Client: The target is ribonuclease P protein component 4 from Methanolacinia, possibly one domain of it: MAPRRNKNTERKIAEERIERLFEAAHTVYEKDPSLSGRYVILAIKIAMKYRVKIPDRYRHSYCRKCFSFFSPGNNTRTRINSGKVTLTCTNCGYIRRYPIKERR

The starting binder is a nanobody, numbered sequentially along its chain: QVQLVESGGGLVQAGGSLRLSCAASGSVSSDDVMGWYRQAPGKQRELVAAIFPGGVTYYADSVKGRFTISRDNAKNTVYLQMNSLKPGDTAVYYCNLNSFGINTDDEYWGQGTQVTVSS

Modelled complex:
């Protein structure tokens, strides 16, 4: 019987795959935006399958409705009014509103 | 706080069909991802199907073409139509709700409903 991976090893591998997929989504976006979005969807599917977390730094990097990777100025519209940011995904029309936060 | 209640499980012969329902109550949002996991005795809980905001779906390879997930946002209810059932589909099926925001601690589970497929 070949050695079996334990649960912690499978989760660590899944975390590494998620990181690489978001990196790939960023890298490929200019050449192939559709493939970029498919990488985002695959990363989320891996997170669900292996019960691991999407890293916080990707919080606003994709549309939560259609899962397009966000490239500012290309597939997002940003409007600021009354201290709030309105972000629109121009691919599917999804709208997200959040307060303005200064920070890194 | 969210409460999830599953129904629709039971005993069915191979080739048969069942429809599972999961009603969510409390602080639910149409932006939450809902889905079904299953766990057979002695095995790990596995993802079966999920439905994302906007209607994107996921299916495990073992159930593609046989199972269909759907969601009624007005009732905060998710359904799993299971057709062409096989003995290998025997498991406790658990409803799951997850925001998939920054904090995955906002995850909720139902108590589970048994599905038994006899040959």
């Amino acid at each position: 019987m070949a050695p079996r991976r334990n649960k912690n090893t499978e989760r660590k591998i899944a975390e590494e795959r998620i990181e690489r997929l978001f990196e790939a989504a960023h890298t490929v976006y200019e050449k192939d935006p559709s493939l970029s979005g498919r990488y985002v969807i695959l990363a989320i599917k891996i997170a669900m399958k292996y019960r691991v977390k999407i890293p916080d730094r990707y919080r606003h990097s994709y549309c939560r409705k259609c899962f397009s990777f966000f490239s500012p100025g290309n597939n997002t519209r940003t409007r600021i009014n009354s201290g709030k940011v309105t972000l629109t995904c121009t691919n599917c029309g999804y709208i997200r509103r959040y307060p303005i936060k200064e920070r890194r | 706080q969210v409460q999830l209640v599953e129904s629709g499980g039971g005993l069915v012969q191979a080739g048969g069909s069942l429809r599972l329902s999961c009603a969510a109550s409390g602080s639910v949002s149409s932006d939450d991802v809902m889905g079904w996991y299953r766990q057979a005795p002695g095995k790990q809980r596995e993802l079966v199907a999920a439905i994302f905001p906007g209607g994107v779906t996921y299916y495990a390879d073992s159930v593609k073409g046989r199972f269909t997930i759907s969601r009624d946002n007005a009732k905060n209810t998710v359904y799993l139509q299971m057709n062409s059932l096989k003995p290998g589909d025997t498991a406790v099926y658990y409803c799951n709700l997850n925001s998939f925001g920054i904090n995955t601690d906002d995850e909720y589970w139902g108590q589970g409903t048994q599905v038994t497929v006899s040959s």

Where do they meet?

Consultant: The site spans the target's helical stretch from Ile41 to Lys49, the following residues through Phe67, and Tyr94 and Arg96 on a strand. Every structure and change in binding here is computed, with none confirmed by measurement.

Client: Does P53T, in CDR2, loosen the binder's hold?

Consultant: No, the predicted hold is unaffected. Pro53 only grazes target Arg64 and Lys65. Threonine rests against Arg64, and binder Asp31 gains a salt bridge to target Arg96, without net benefit.

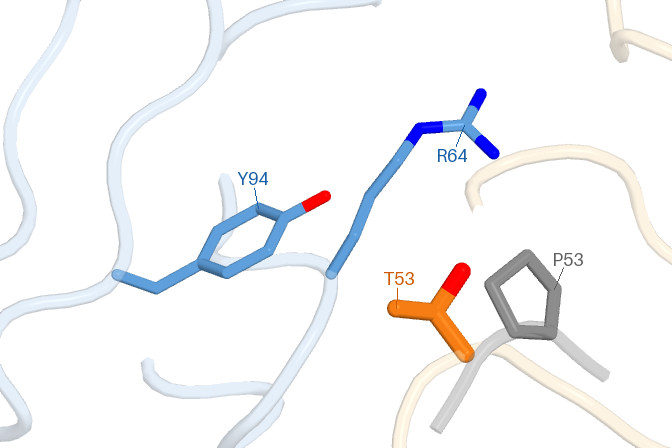
P53T beside target Arg64 and Tyr94, with the old side chain gray, the new orange and target residues blue. Only one of the repeated predictions is pictured each time, with dashes for its possible hydrogen bonds; the description keeps to bonds found in a majority of the models.

Client: Would the Y58D mutant outcompete the starting design?

Consultant: Yes, it is predicted to, and it becomes the working design. Both side chains at this CDR2 position lie against target Lys45. Aspartate complements lysine's charge, but no salt bridge appears, so the contacts leave the gain unexplained.

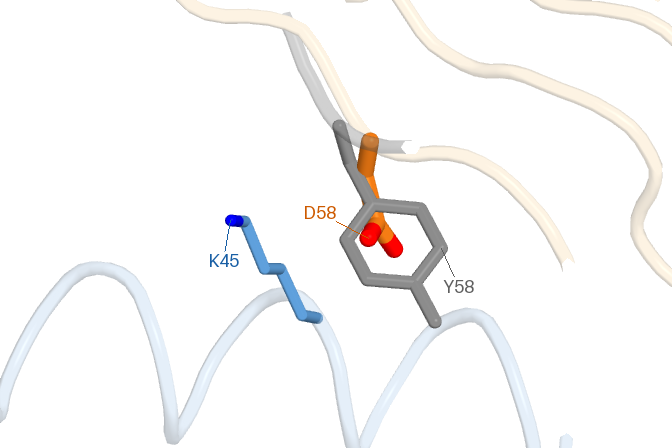
Y58D with target Lys45.

Client: Might G101F, in CDR3, bind more poorly?

Consultant: No, binding should be similar. Glycine's backbone hydrogen bond to target Arg59 gives way to phenylalanine packing on target Arg64. Nearby backbone bonds are traded too, and the changes may cancel.

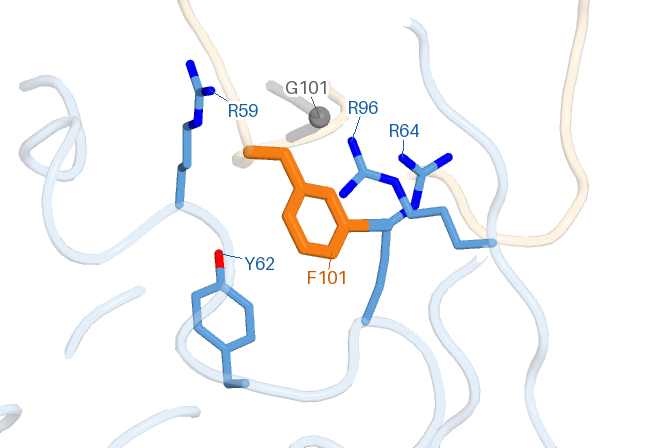
G101F with target Arg59, Tyr62, Arg64 and Arg96.

Client: Would F52W, in CDR2, mature affinity?

Consultant: No, it erodes predicted affinity. Both rings touch target Ile44, Lys45, Met48 and Phe67, but binder Tyr37 loses its hydrogen bond to target Arg51. The larger ring may nudge the binder out of place.

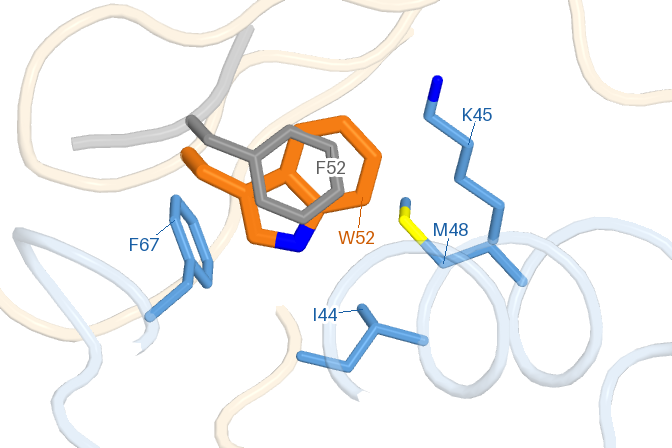
F52W with target Ile44, Lys45, Met48 and Phe67.

Client: Does D58E weaken the hold?

Consultant: Yes, the predicted hold drops sharply. Aspartate sits against target Lys45, whereas the glutamate mutant cannot be placed reliably. Negative charge alone evidently does not suffice here.

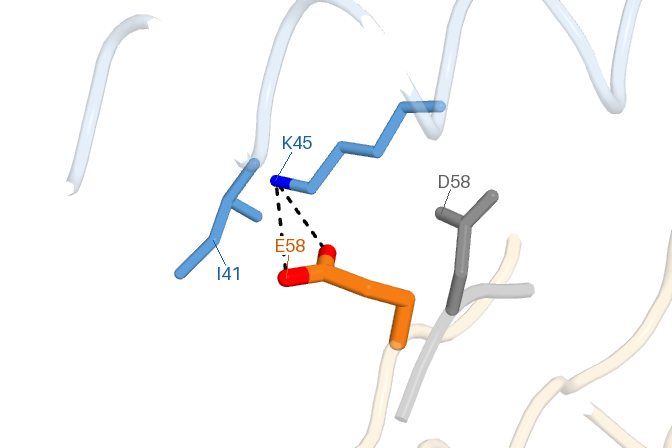
D58E with target Ile41 and Lys45.

Client: Would P53W outcompete the working design?

Consultant: No, it is predicted to lose badly. Proline skims target Arg64, Lys65 and Phe67, while tryptophan yields no trustworthy arrangement. Its rigid double ring may be too bulky.

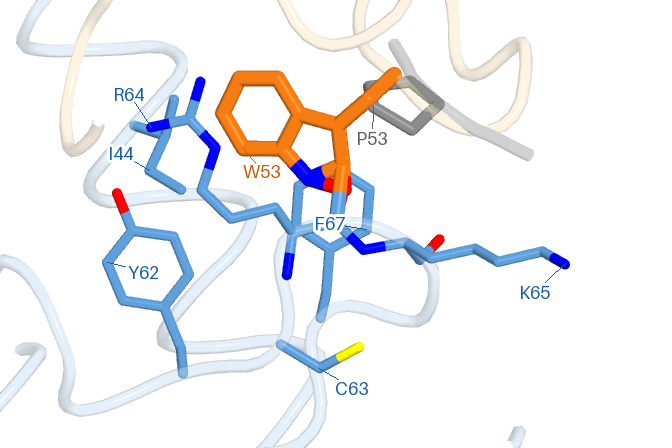
P53W with target Ile44, Tyr62, Cys63, Arg64, Lys65 and Phe67.

Client: Might D31E, in CDR1, bind more poorly?

Consultant: No, similar binding is expected. Aspartate touches target Tyr94 and hydrogen-bonds through the backbone to Arg64. Glutamate packs on both, bonds to Tyr94 and forms a salt bridge with target Arg96, but lost CDR3 contacts may offset this.

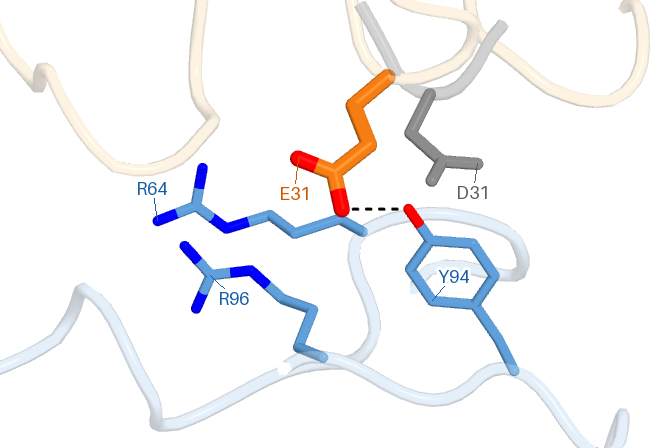
D31E with target Arg64, Tyr94 and Arg96.

Client: Would P53M be an affinity-maturing edit?

Consultant: Yes, predicted affinity rises, making this the working design. Where proline barely reaches the target, methionine packs on its Lys65 and Tyr94. The binder shifts, and its Asp31 settles against target Arg64. A long, flexible, nonpolar chain probably fills space that proline leaves open.

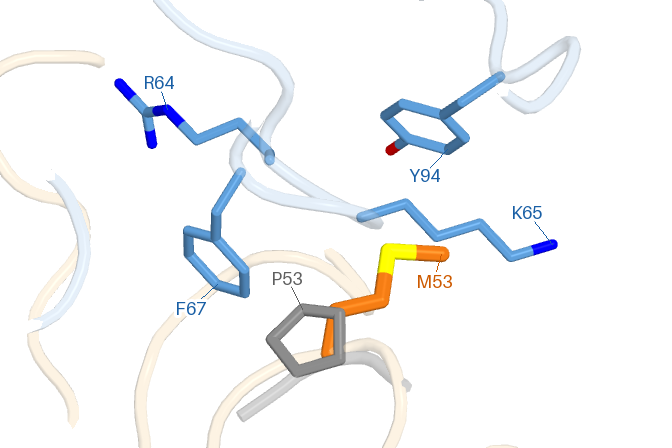
P53M with target Arg64, Lys65, Phe67 and Tyr94.

Client: Does E107N, in CDR3, reduce the hold?

Consultant: Yes, greatly, in the prediction. Glutamate's salt bridge to target Arg51 disappears, and asparagine finds no lasting partner. Binder Arg45 now lies near Arg51, so repulsion may compound the loss.

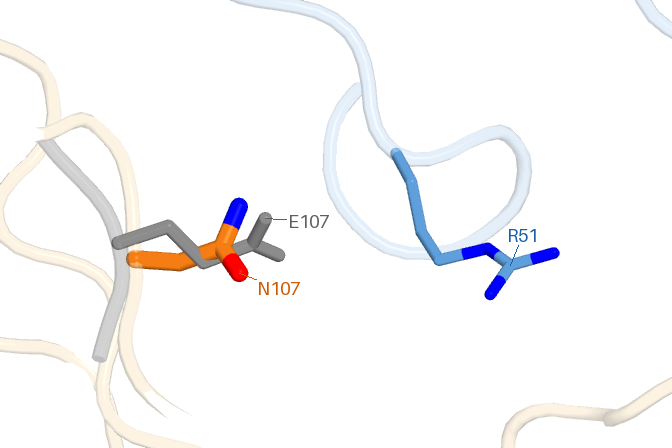
E107N with target Arg51.

Client: Would D31R outcompete the working design?

Consultant: No, it is expected to lose. Asp31 now packs on target Arg64 and Tyr94, hydrogen-bonds to Tyr94 and pairs with Arg96. Arginine keeps none of this, plausibly because it faces like charges.

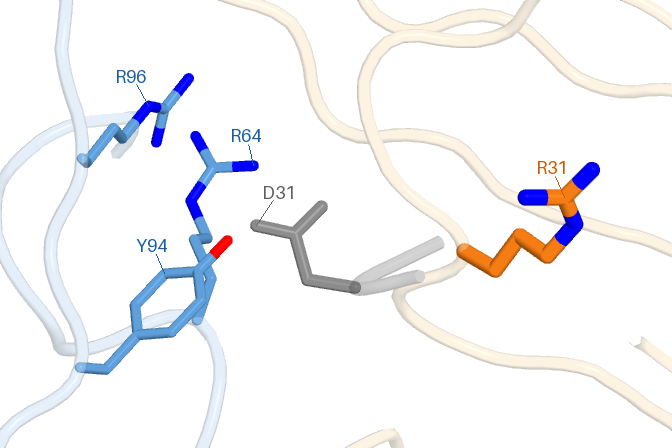
D31R with target Arg64, Tyr94 and Arg96.

Client: Might G54R, in CDR2, bind more poorly?

Consultant: Yes, far poorer binding is expected. Glycine just brushes target Lys65, and arginine leaves the complex without a convincing placement. Crowding, repulsion or loop strain could be responsible.

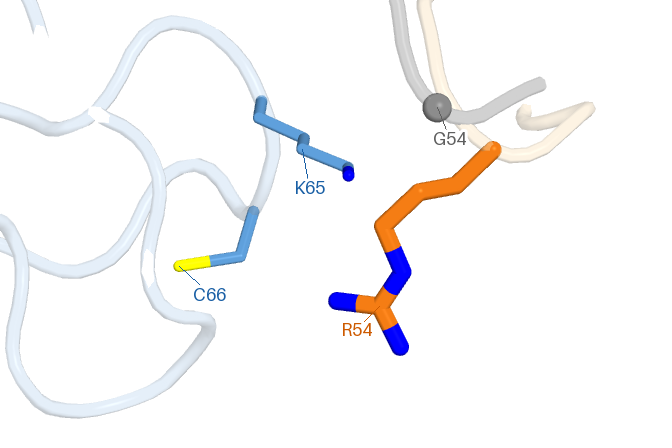
G54R with target Lys65 and Cys66.

Client: Would G101N mature affinity?

Consultant: No, predicted affinity falls steeply. The backbone bond to target Arg59 goes, and asparagine makes no stable contact. Unlike phenylalanine, it seems to offer nothing in exchange.

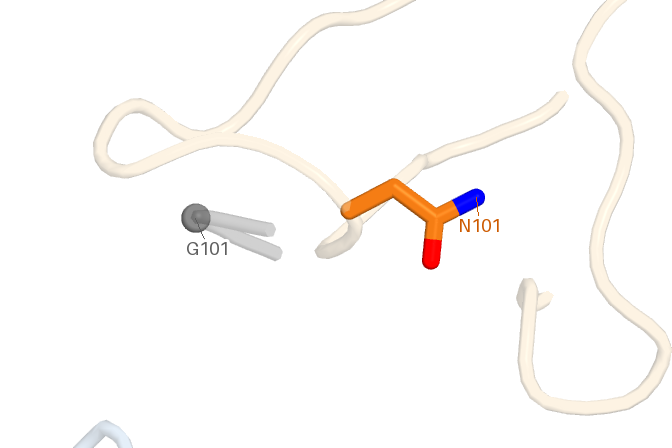
G101N, with the old binder laid onto the new pose and no target residue close enough to draw.

Client: Does D31Q loosen the hold?

Consultant: Yes, the modelled hold is much weaker. Glutamine retains the packing and hydrogen bond with target Tyr94, but loses Arg64 and the Arg96 salt bridge. Since similarly sized glutamate is tolerated, charge probably matters, though the contacts don't explain why glutamine fares worse than arginine.

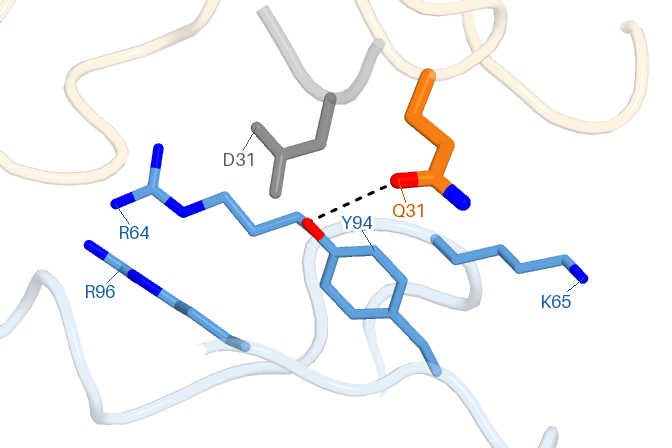
D31Q with target Arg64, Lys65, Tyr94 and Arg96.

Client: Would the reversal D58Y outcompete the working design?

Consultant: Plausibly not; the predictions look evenly matched, so Asp58 stays. Either residue leans on target Lys45. Aspartate's earlier advantage is not apparent with binder Met53 present, so it may depend on context.

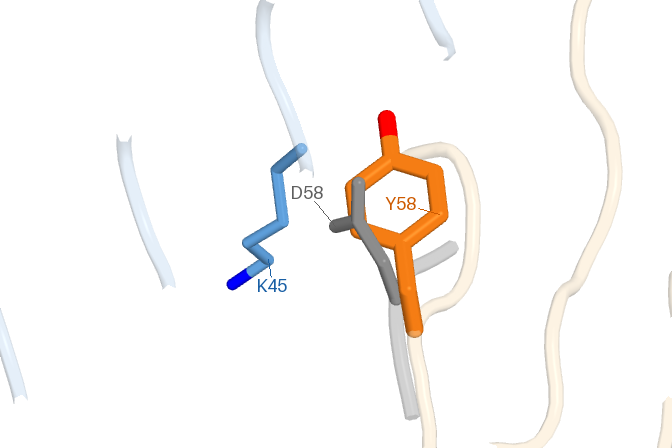
D58Y with target Lys45.

Client: Might F52M bind more poorly?

Consultant: No, it should bind better, and it becomes the working design. Methionine keeps phenylalanine's contacts with target Ile44, Lys45 and Phe67 while giving up Met48. A flexible chain may fit this largely nonpolar patch better than a ring.

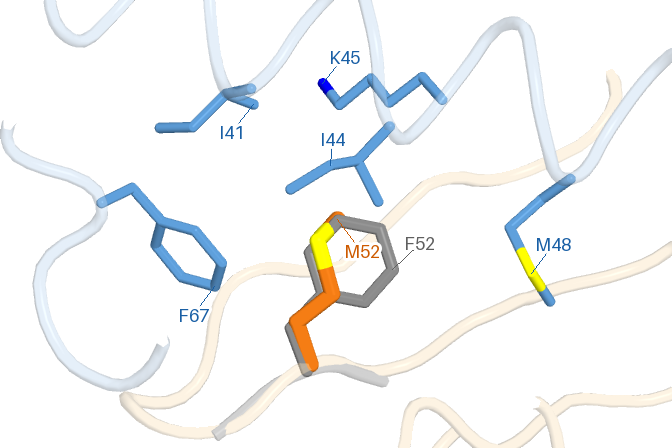
F52M with target Ile41, Ile44, Lys45, Met48 and Phe67.

Client: Would M52A mature affinity?

Consultant: No, it severely erodes predicted affinity, and no dependable pose emerges. Alanine is presumably too short to replace methionine against target Ile44, Lys45 and Phe67.

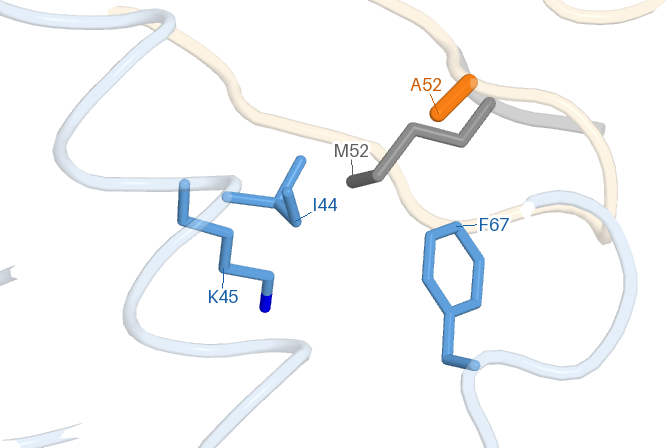
M52A with target Ile44, Lys45 and Phe67.

Client: Does D58T reduce the hold?

Consultant: Yes, the computed loss is large. Threonine touches target Met48 and Lys49 instead of Lys45, and binder Asp31, Met52 and Phe100 each lose a contact. Its branched shape may disturb how the binder sits.

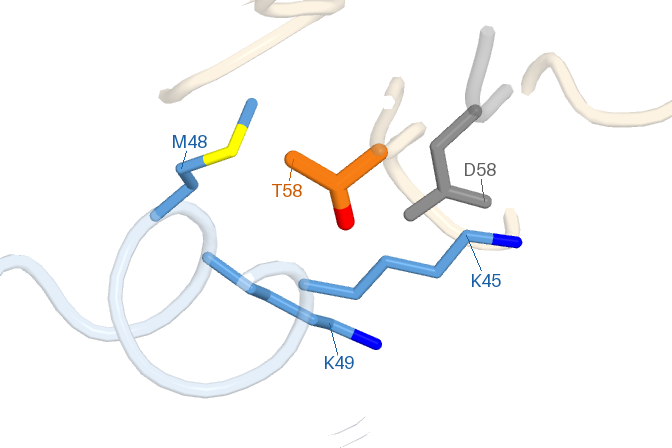
D58T with target Lys45, Met48 and Lys49.

Client: Would N98Q, in CDR3, outcompete the working design?

Consultant: No, it is predicted to lose. Both amides hardly reach target Met48, but binder Phe100 comes away from target Ala47 and Met48. The longer chain may reshape the loop.

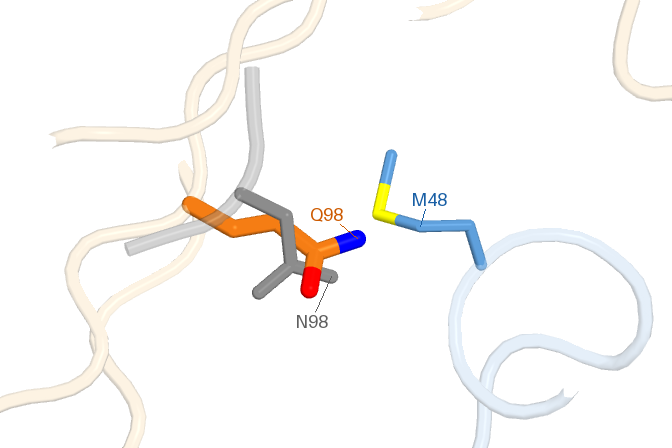
N98Q with target Met48.

Client: Might G101T bind more poorly?

Consultant: Yes, much poorer binding is expected. Threonine loses glycine's backbone bond and only grazes target Arg59 and Arg64. Binder Leu47 and Met52 lose packing too, apparently outweighing a new salt bridge from binder Asp31 to target Arg64.

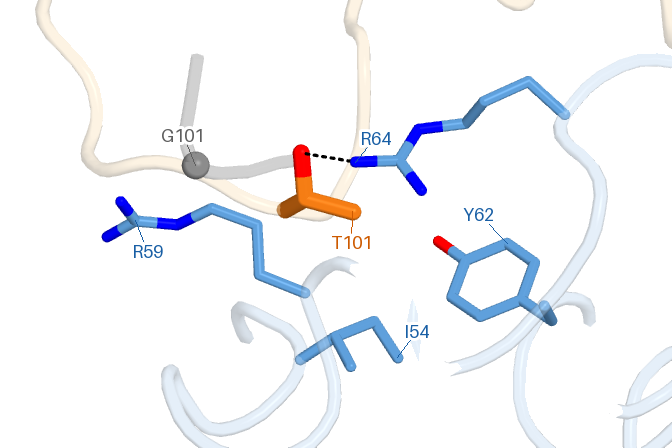
G101T with target Ile54, Arg59, Tyr62 and Arg64.

Client: Which design comes out best?

Consultant: The one carrying Y58D, P53M and F52M. It is predicted to bind far better than the start, with moderate confidence in its interface: QVQLVESGGGLVQAGGSLRLSCAASGSVSSDDVMGWYRQAPGKQRELVAAIMMGGVTDYADSVKGRFTISRDNAKNTVYLQMNSLKPGDTAVYYCNLNSFGINTDDEYWGQGTQVTVSS

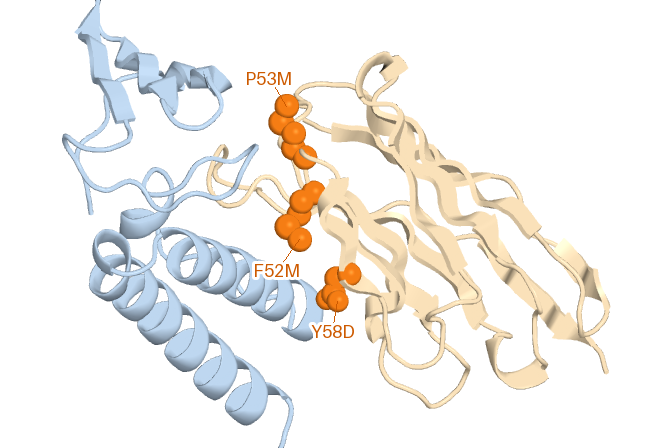
The final complex, with the target pale blue, the binder pale orange and changed side chains as orange spheres.

Client: What does this target want from a binder?

Consultant: The predictions favor a nonpolar center with well-placed acids around it. Binder Phe100 covers target Ile44, Ala47, Met48 and Ile54, while binder Val33, Tyr37 and Leu47 also meet Met48. Methionine does best of the residues tried at binder positions 52 and 53, packing toward target Phe67 and Tyr94 respectively. Binder position 31 wants aspartate or glutamate for target Arg96, and 107 wants its glutamate for target Arg51. At binder position 58, aspartate or tyrosine suits target Lys45.

The predictions also favor keeping binder Gly54, Asn98 and Gly101, although phenylalanine is tolerated at 101. They argue against tryptophan at 52 or 53, alanine at 52, arginine at 31 or 54, neutral amides replacing the acids at 31 or 107, glutamate or threonine at 58, and asparagine or threonine at 101.